The surface to be gripped here is mostly positive, with lysines and arginines crowding it, yet a glutamate sits among them. Beside the charges lies a glycine-rich stretch that offers bare backbone and little side chain, along with a few small greasy patches. A binder therefore has to place negative charge precisely, keep it away from the glutamate, and find something to hold on the glycines.

The target is the cysteine metabolism repressor from Bacillota, and the binder is a nanobody. Structures and outcomes alike were calculated, not measured, so whether any of these designs really binds is unknown.

Target sequence: MKLSTRGRYGLMAMYHLAENYGEGPLSVNYIAEAEDLSVAYLEQLFSRLKTRKLVKSIRGAQGGYVLARPPEEIAIGDVISALEGEMSFSCCSAEDEISCERGEACSAKSILDRIQAQVDSVLDSMTLADMRQ

Starting nanobody: QVQLVESGGGLVQAGGSLRLSCAASGSTSGIDYNGWYRQAPGKERELVAAIVGSGGTTYYADSVKGRFTISRDNAKNTVYLQMNSLKPEDTAVYYCAADKRGDPYDYWGQGTQVTVSS

The predicted pose of the binder on its target:
């Protein structure tokens, strides 16, 4: 299981918003320069984040994006899910369960489900506020 | 399920003031975002002011900063938008919105018309 560049850069962008929380919006241009990313690429990331209600857009010359909730209320798993989709260790837990019906994972299902639950728990317990420390 | 009802809109002369109210009812526990949006004819709905989290962090669009104030009365489950120094450009339907923790549903009021005459 590997976090894509989309997930990594999304977390970096959200880190900037968390660091600036309460001080107003950050422009896509500011974040693009800070992370050496294209503006177009970041707009795609923010579009996904906005759809998942993790950020809100503010119009105007000093506009940009703000967090939709305080950093301590935004789980790292929420950001990763918004950008990567569901991440699972087994086909039985995947969004496409067709592979799971082949049965070859059944004897391992119990341990894979436990591993999945622990990973989900960690991602859900860590927040953007943890990145500020 | 949350219901939002706006009130306080109307006709006012430029330079005047209005106070909009947004009363929330139903399952209101867990609301962690309140926003006021507006939509003028032929334009997209835009965020005007927001109040975020239990700490009440506020944000404003550039066009209203210094003139509008968002506030929240948790005892009444009501969010306010105080609009001062109104301009004809502020003419729009104003909507309140809320996000509820763990609920993907978009909660919106029905809107209230604000008309600023010159």
């Amino acid at each position: 299981m590997k976090l894509s560049t989309r997930g990594r850069y999304g977390l970096m962008a959200m880190y900037h918003l968390a660091e600036n929380y309460g001080e107003g919006p950050l422009s896509v241009n500011y974040i693009a320069e800070a992370e050496d990313l294209s503006v177009a690429y970041l707009e795609q990331l923010f579009s996904r984040l906005k759809t998942r209600k993790l950020v809100k857009s503010i119009r105007g010359a000093q506009g940009g994006y703000v967090l939709a909730r305080p950093p301590e209320e935004i789980a790292i798993g929420d950001v990763i899910s918004a950008l990567e989709g569901e991440m699972s260790f087994s086909c039985c837990s995947a969004e496409d369960e067709i592979s799971c019906e082949r049965g070859e994972a059944c004897s391992a299902k119990s341990i894979l489900d436990r591993i999945q639950a622990q990973v989900d728990s960690v991602l859900d317990s860590m927040t953007l506020a943890d990145m500020r420390q | 399920q949350v219901q939002l009802v706006e009130s306080g809109g109307g006709l006012v002369q430029a330079g005047g003031s209005l106070r909009l109210s947004c009363a929330a009812s139903g399952s209101t526990s867990g609301i962690d975002y309140n926003g006021w949006y507006r939509q003028a004819p032929g334009k997209e709905r835009e965020l005007v002011a927001a109040i975020v989290g239990s700490g009440g962090t506020t944000y404003y669009a550039d066009s209203v900063k210094g003139r509008f104030t968002i506030s929240r009365d948790n005892a009444k489950n009501t969010v306010y938008l105080q609009m001062n120094s109104l301009k004809p450009e502020d003419t729009a339907v104003y909507y309140c919105a809320a996000d509820k923790r763990g609920d993907p549903y978009d909660y919106w009021g029905q809107g209230t018309q604000v008309t600023v005459s010159s």

Residues are numbered sequentially along each chain shown, not by an antibody scheme. In the starting model, the binder's Asp99 and Asp106, both in CDR3, formed salt bridges with the target's Lys53, and Asp99 also reached Lys56. From the framework, Glu44 paired with the target's Arg59. Tyr59 in CDR2 lay over the glycine stretch. This was the first working design.

## Round 1: Y59G with D106E

Two edits came together. Tyr59 of the binder had packed on the target's Gly22, Gly24, Ile58 and Val66, and its side chain hydrogen-bonded to the backbone of Gly22. Asp106 had formed a salt bridge with Lys53. The pair was predicted to leave the binder's hold on the target far looser than the working design's, which stayed in place. The model found no placement it could trust for either new residue. Glycine has no side chain to replace what tyrosine did, while glutamate keeps the charge on a longer arm, but the two effects cannot be separated here.

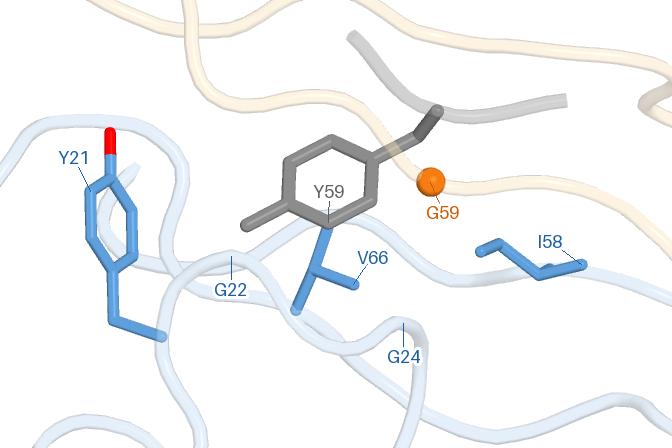
Close-up of Y59G, with the old side chain in gray, the new one in orange and the target's Tyr21, Gly22, Gly24, Ile58 and Val66 in blue. Dashes in these pictures mark polar contacts in a single prediction; the description keeps to bonds found in a majority of the models.

## Round 2: Y59F with D99S

Tyr59 was edited again, this time to phenylalanine, which keeps the ring and drops the hydroxyl. Alongside it, Asp99, which bridged the target's Lys53 and Lys56, became serine. Predicted engagement of the target by this variant waned severely, and the working design stood. No reliable pose emerged for either residue. One edit removed a hydrogen-bonding group and the other a negative charge; either loss, or both, could be responsible.

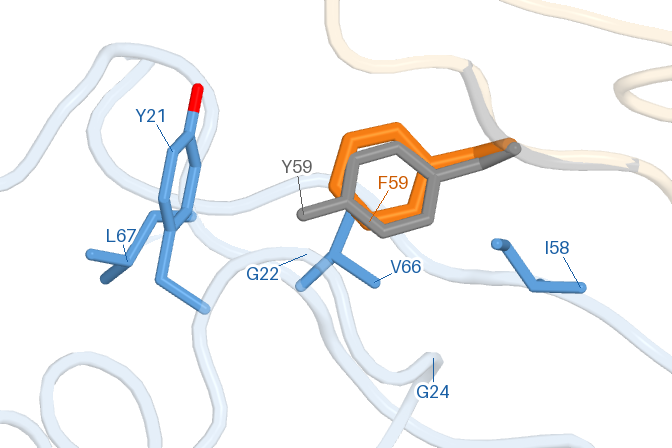
Close-up of Y59F, laid onto the earlier design's pose, with the target's Tyr21, Gly22, Gly24, Ile58, Val66 and Leu67.

## Round 3: Y59K

Here Tyr59 changed alone, to lysine, against the same glycines, Ile58 and Val66. With this edit, affinity for the target was predicted to drop sharply, so the working design was kept. The new lysine could not be placed with confidence. A likely reason is that a flexible, charged chain is a poor substitute for a flat aromatic ring on a partly greasy surface that is already rich in positive charge.

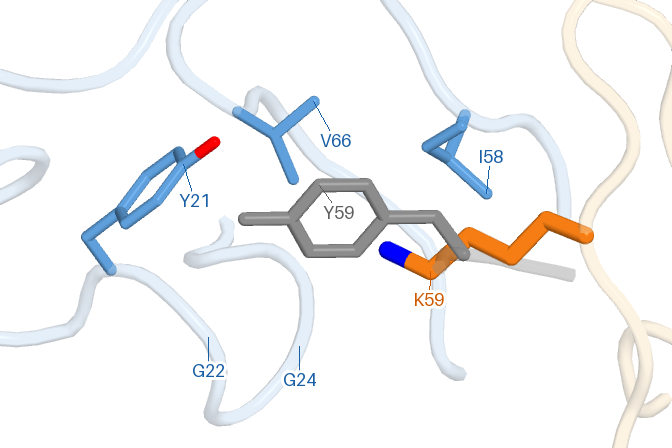
Close-up of Y59K, with the target's Tyr21, Gly22, Gly24, Ile58 and Val66.

## Round 4: P104N

Pro104 sits in CDR3, where its backbone, not its side chain, hydrogen-bonded to the target's Lys53. The edit put asparagine there. The binder's predicted hold was about as firm as before, and the working design was retained. Asn104 made only marginal contact with Thr51, Arg52 and Lys53, and the backbone hydrogen bond no longer appeared. That suggests this contact contributed little.

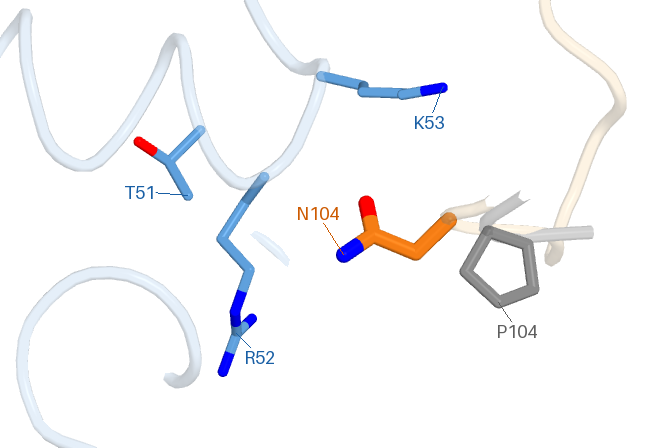
Close-up of P104N, with the target's Thr51, Arg52 and Lys53.

## Round 5: V52I with G55E

Both edits fell in CDR2. Val52 had packed on the target's Tyr21 and Arg69; isoleucine adds one carbon. Gly55 had made no steady contact; glutamate gives it a long, negatively charged side chain. Predicted engagement of the target intensified plainly, and this variant became the working design. Ile52 now packed on Ala68 and Arg69, and Glu55 hydrogen-bonded to Tyr21, although it also lay near the like-charged Glu72. Extra greasy surface and a new polar contact may both have helped, but the edits were not tested apart.

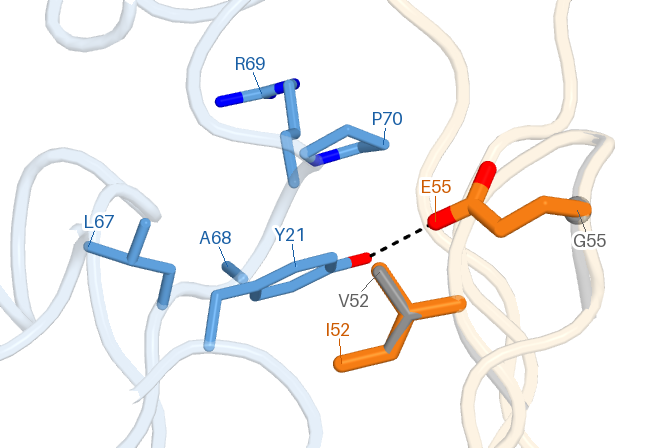
Close-up of V52I and G55E, with the target's Tyr21, Leu67, Ala68, Arg69 and Pro70.

## Round 6: E55Y

The newly placed Glu55, with its hydrogen bond to the target's Tyr21 and its uneasy closeness to Glu72, was exchanged for tyrosine. Affinity was predicted to fall heavily, and the working design held its place. Tyr55 had no dependable pose. The edit removed the repulsion from Glu72 but brought in a much bulkier ring, which may not have fitted.

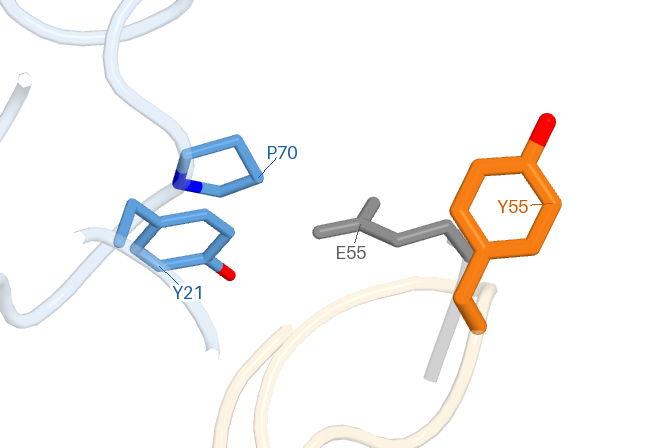
Close-up of E55Y, with the target's Tyr21 and Pro70.

## Round 7: D99S

Asp99 was now edited by itself. In the working design it formed salt bridges with the target's Lys53 and Lys56, and serine took its place. The predicted hold on the target became far looser, and the working design went forward unchanged. Ser99 could not be positioned with confidence. Serine is polar but uncharged, so it cannot form a salt bridge with either lysine, which probably explains much of the loss.

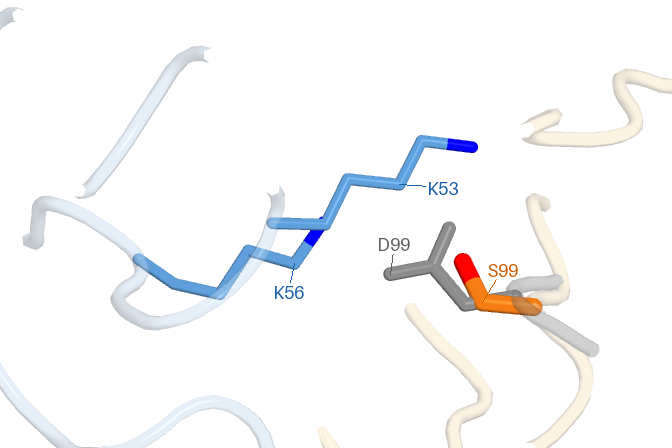
Close-up of D99S, laid onto the earlier design's pose, with the target's Lys53 and Lys56.

## Round 8: Y59N

Attention returned to Tyr59, still packed over Gly22, Gly24, Ile58 and Val66 and bonded to the backbone of Gly22. Asparagine replaced it. Predicted engagement fell away by a large margin, leaving the working design as it was. The model gave no convincing pose for Asn59. Asparagine can hydrogen-bond, but it is small and has no ring, so it probably covers too little of the surface.

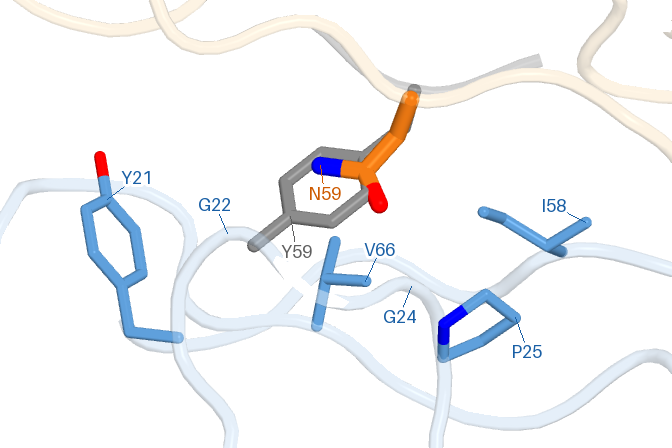
Close-up of Y59N, with the target's Tyr21, Gly22, Gly24, Pro25, Ile58 and Val66.

## Round 9: R101M

In the working design, Arg101 in CDR3 formed a salt bridge with Glu73, the acidic residue in this otherwise basic site. Methionine is also long and flexible, but neutral. Affinity was predicted to decrease greatly with this edit, and the working design remained. Met101 had no trustworthy pose. The missing positive charge is the simplest explanation, since methionine offers nothing to pair with Glu73.

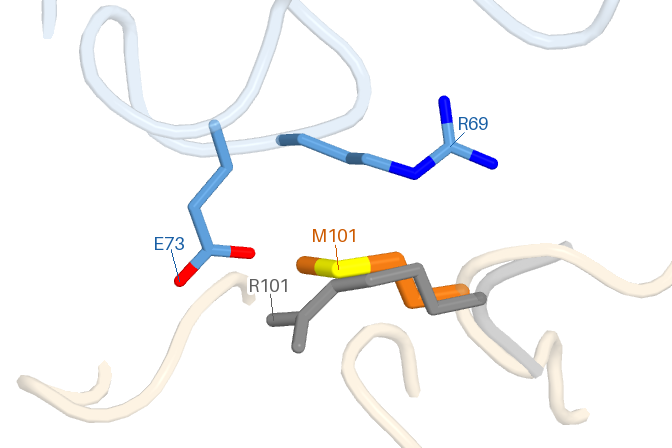
Close-up of R101M, laid onto the earlier design's pose, with the target's Arg69 and Glu73.

## Round 10: R101L

The same arginine, with the same salt bridge to Glu73, was changed to leucine, which is shorter and greasy. The binder was predicted to hold the target much more loosely than the working design, which was kept. Again no firm placement emerged for the new side chain. Like methionine, leucine leaves Glu73 without a positive partner.

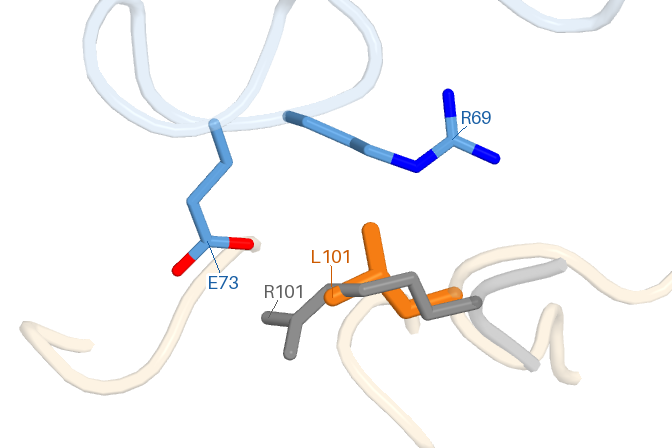
Close-up of R101L, laid onto the earlier design's pose, with the target's Arg69 and Glu73.

## Round 11: Y59H

Histidine came next at position 59, replacing the tyrosine that covered the glycines, Ile58 and Val66. It keeps an aromatic ring and can hydrogen-bond. Predicted engagement nonetheless waned drastically, and the working design stayed. His59 could not be placed reliably. Its ring is smaller and more polar than tyrosine's, so it may have filled the greasy part of the contact poorly.

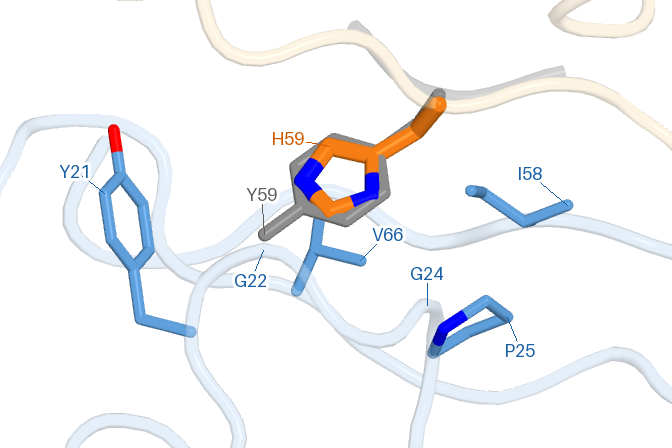
Close-up of Y59H, with the target's Tyr21, Gly22, Gly24, Pro25, Ile58 and Val66.

## Round 12: I52F with R101Y

Ile52, packed on the target's Ala68 and Arg69, became phenylalanine, while Arg101, paired with Glu73, became tyrosine. Affinity was predicted to suffer a large loss, and the working design was not displaced. Neither residue had a confident pose. The second edit removed a positive charge, as the earlier changes at 101 had, so this round cannot show whether phenylalanine at 52 was harmful in itself.

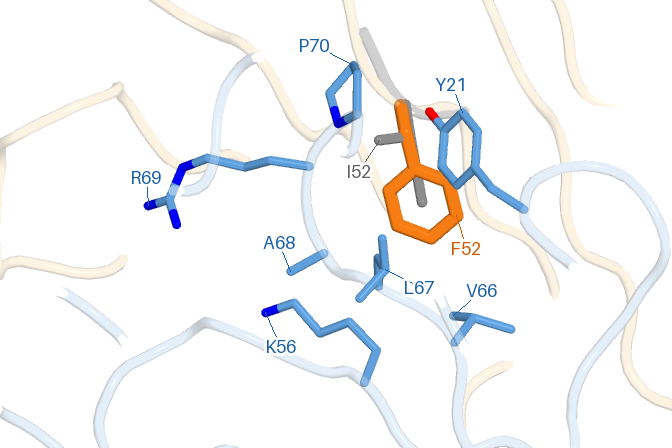
Close-up of I52F, laid onto the earlier design's pose, with the target's Tyr21, Lys56, Val66, Leu67, Ala68, Arg69 and Pro70.

## Round 13: Y59L

Leucine now replaced Tyr59, trading a ring with a hydroxyl for a purely greasy side chain. The predicted grip was much weaker than the working design's, which carried on. Leu59 settled into no credible pose. Leucine suits Ile58 and Val66 but cannot hydrogen-bond to the backbone of Gly22, and that is probably part of the cost.

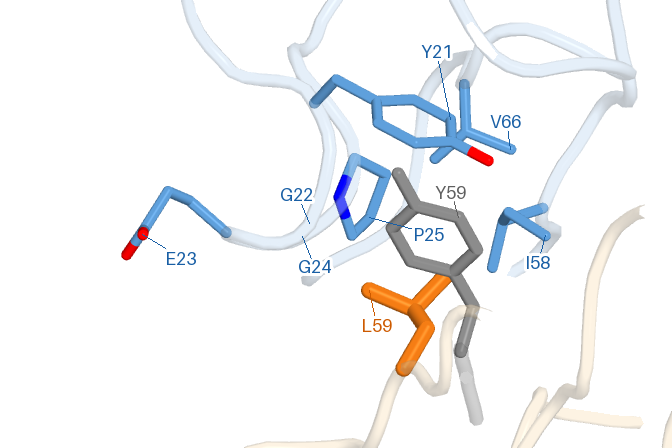
Close-up of Y59L, with the target's Tyr21, Gly22, Glu23, Gly24, Pro25, Ile58 and Val66.

## Round 14: Y33F

Tyr33, in CDR1, packed on the target's Lys56. The edit to phenylalanine removed only its hydroxyl. Predicted engagement of the target strengthened plainly, and this variant became the working design. Phe33 still packed on Lys56, and the binder's framework residue Glu46 now packed on Arg59. The old hydroxyl had no recorded partner on the target, so losing it may have cost nothing and made the contact greasier.

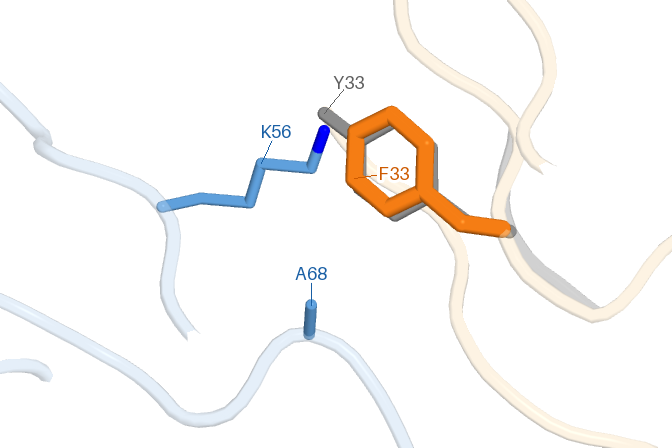
Close-up of Y33F, with the target's Lys56 and Ala68.

## Round 15: Y105L

Tyr105, in CDR3, met the target through its backbone, which hydrogen-bonded to Lys53. Leucine replaced it. Affinity was predicted to stay about where it was, and the working design was retained. The backbone hydrogen bond to Lys53 persisted. Since the side chain was not making that contact, changing it would be expected to matter little.

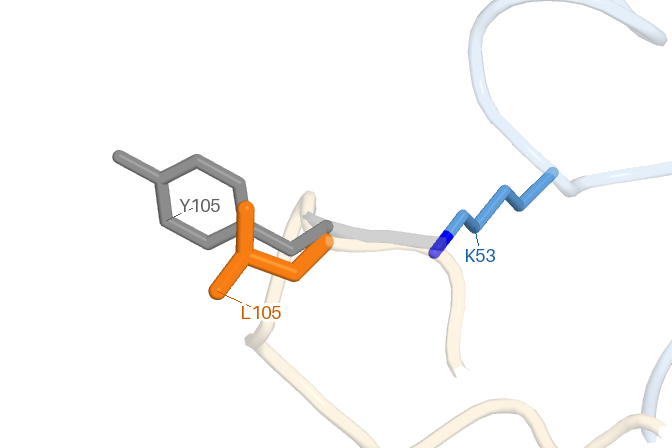
Close-up of Y105L, with the target's Lys53.

## Round 16: I52L

Ile52, on Ala68 and Arg69, was replaced by leucine, which has the same atoms branched differently. The variant's predicted hold was far looser, and the working design stood. Leu52 only grazed Tyr21, Leu67 and Ala68. Elsewhere, the binder's Asp62 lost its packing on Gly60 and its hydrogen bond to the backbone of Ala61. The site seems sensitive to side-chain shape here, though so small a change does not obviously account for so large a loss.

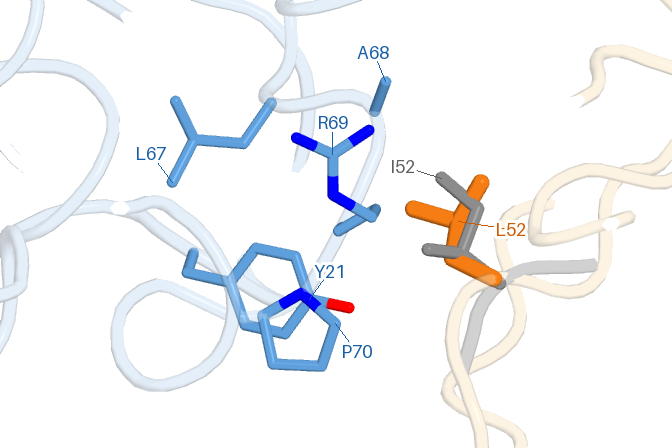
Close-up of I52L, with the target's Tyr21, Leu67, Ala68, Arg69 and Pro70.

## Round 17: G53N with D99V

Gly53, in CDR2, had made only slight contact with the target's Pro70 and became asparagine. Asp99, packed on Lys53 and bridged to both Lys53 and Lys56, became valine. Predicted engagement dropped steeply, and the working design was unchanged. Neither new residue had a pose worth trusting. Valine cannot pair with the lysines, which fits the earlier serine result, but any contribution from asparagine at 53 remains unknown.

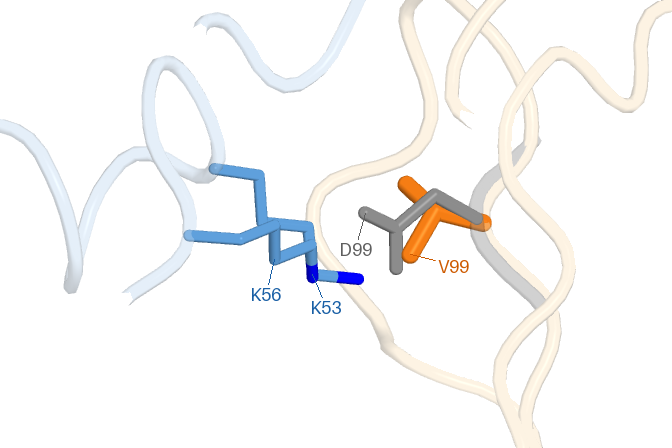
Close-up of D99V, laid onto the earlier design's pose, with the target's Lys53 and Lys56.

## The design that came out ahead

The best design was the one from round 14, carrying V52I, G55E and Y33F. It was predicted to bind far better than the start, although confidence in its modelled interface was only moderate.

Final sequence: QVQLVESGGGLVQAGGSLRLSCAASGSTSGIDFNGWYRQAPGKERELVAAIIGSEGTTYYADSVKGRFTISRDNAKNTVYLQMNSLKPEDTAVYYCAADKRGDPYDYWGQGTQVTVSS

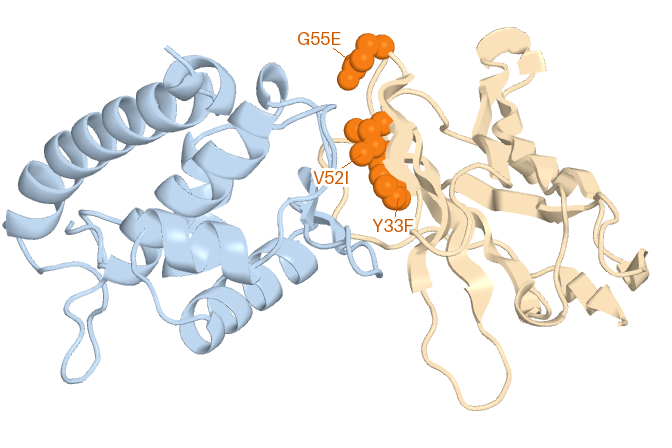
The whole final complex, with the target in pale blue, the binder in pale orange and the side chains that differ from the start as orange spheres.

## What this target wants from a binder

The predictions favor a tyrosine at 59, where a broad ring and a hydrogen-bonding group serve the glycine stretch together. Lysine, asparagine, histidine and leucine each failed there alone; glycine and phenylalanine failed only in company, so the hydroxyl's own worth is not settled.

They also favor charges matched to their partners. Aspartate at 99 faces Lys53 and Lys56, and losing its charge was costly, on its own with serine and in company with valine. Arginine at 101 is best kept, since neutral methionine and leucine each did badly, although its salt bridge to Glu73 was not among the final model's contacts. Asp106 also pairs with Lys53, but it was never tested alone.

At 52, isoleucine against Ala68 and Arg69 looks better than leucine; phenylalanine was tried only alongside a change at 101. At 55, glutamate reaching Tyr21 is favored over tyrosine, though its gain arrived together with that of isoleucine. At 33, a plain phenylalanine on Lys56 is preferred to tyrosine. Positions 104 and 105 appear more forgiving, at least toward the single replacement tried at each.

What to avoid, on this evidence, is neutralizing the charges at 99 and 101, trimming or reshaping the side chain at 59, and adding an aromatic ring at 55.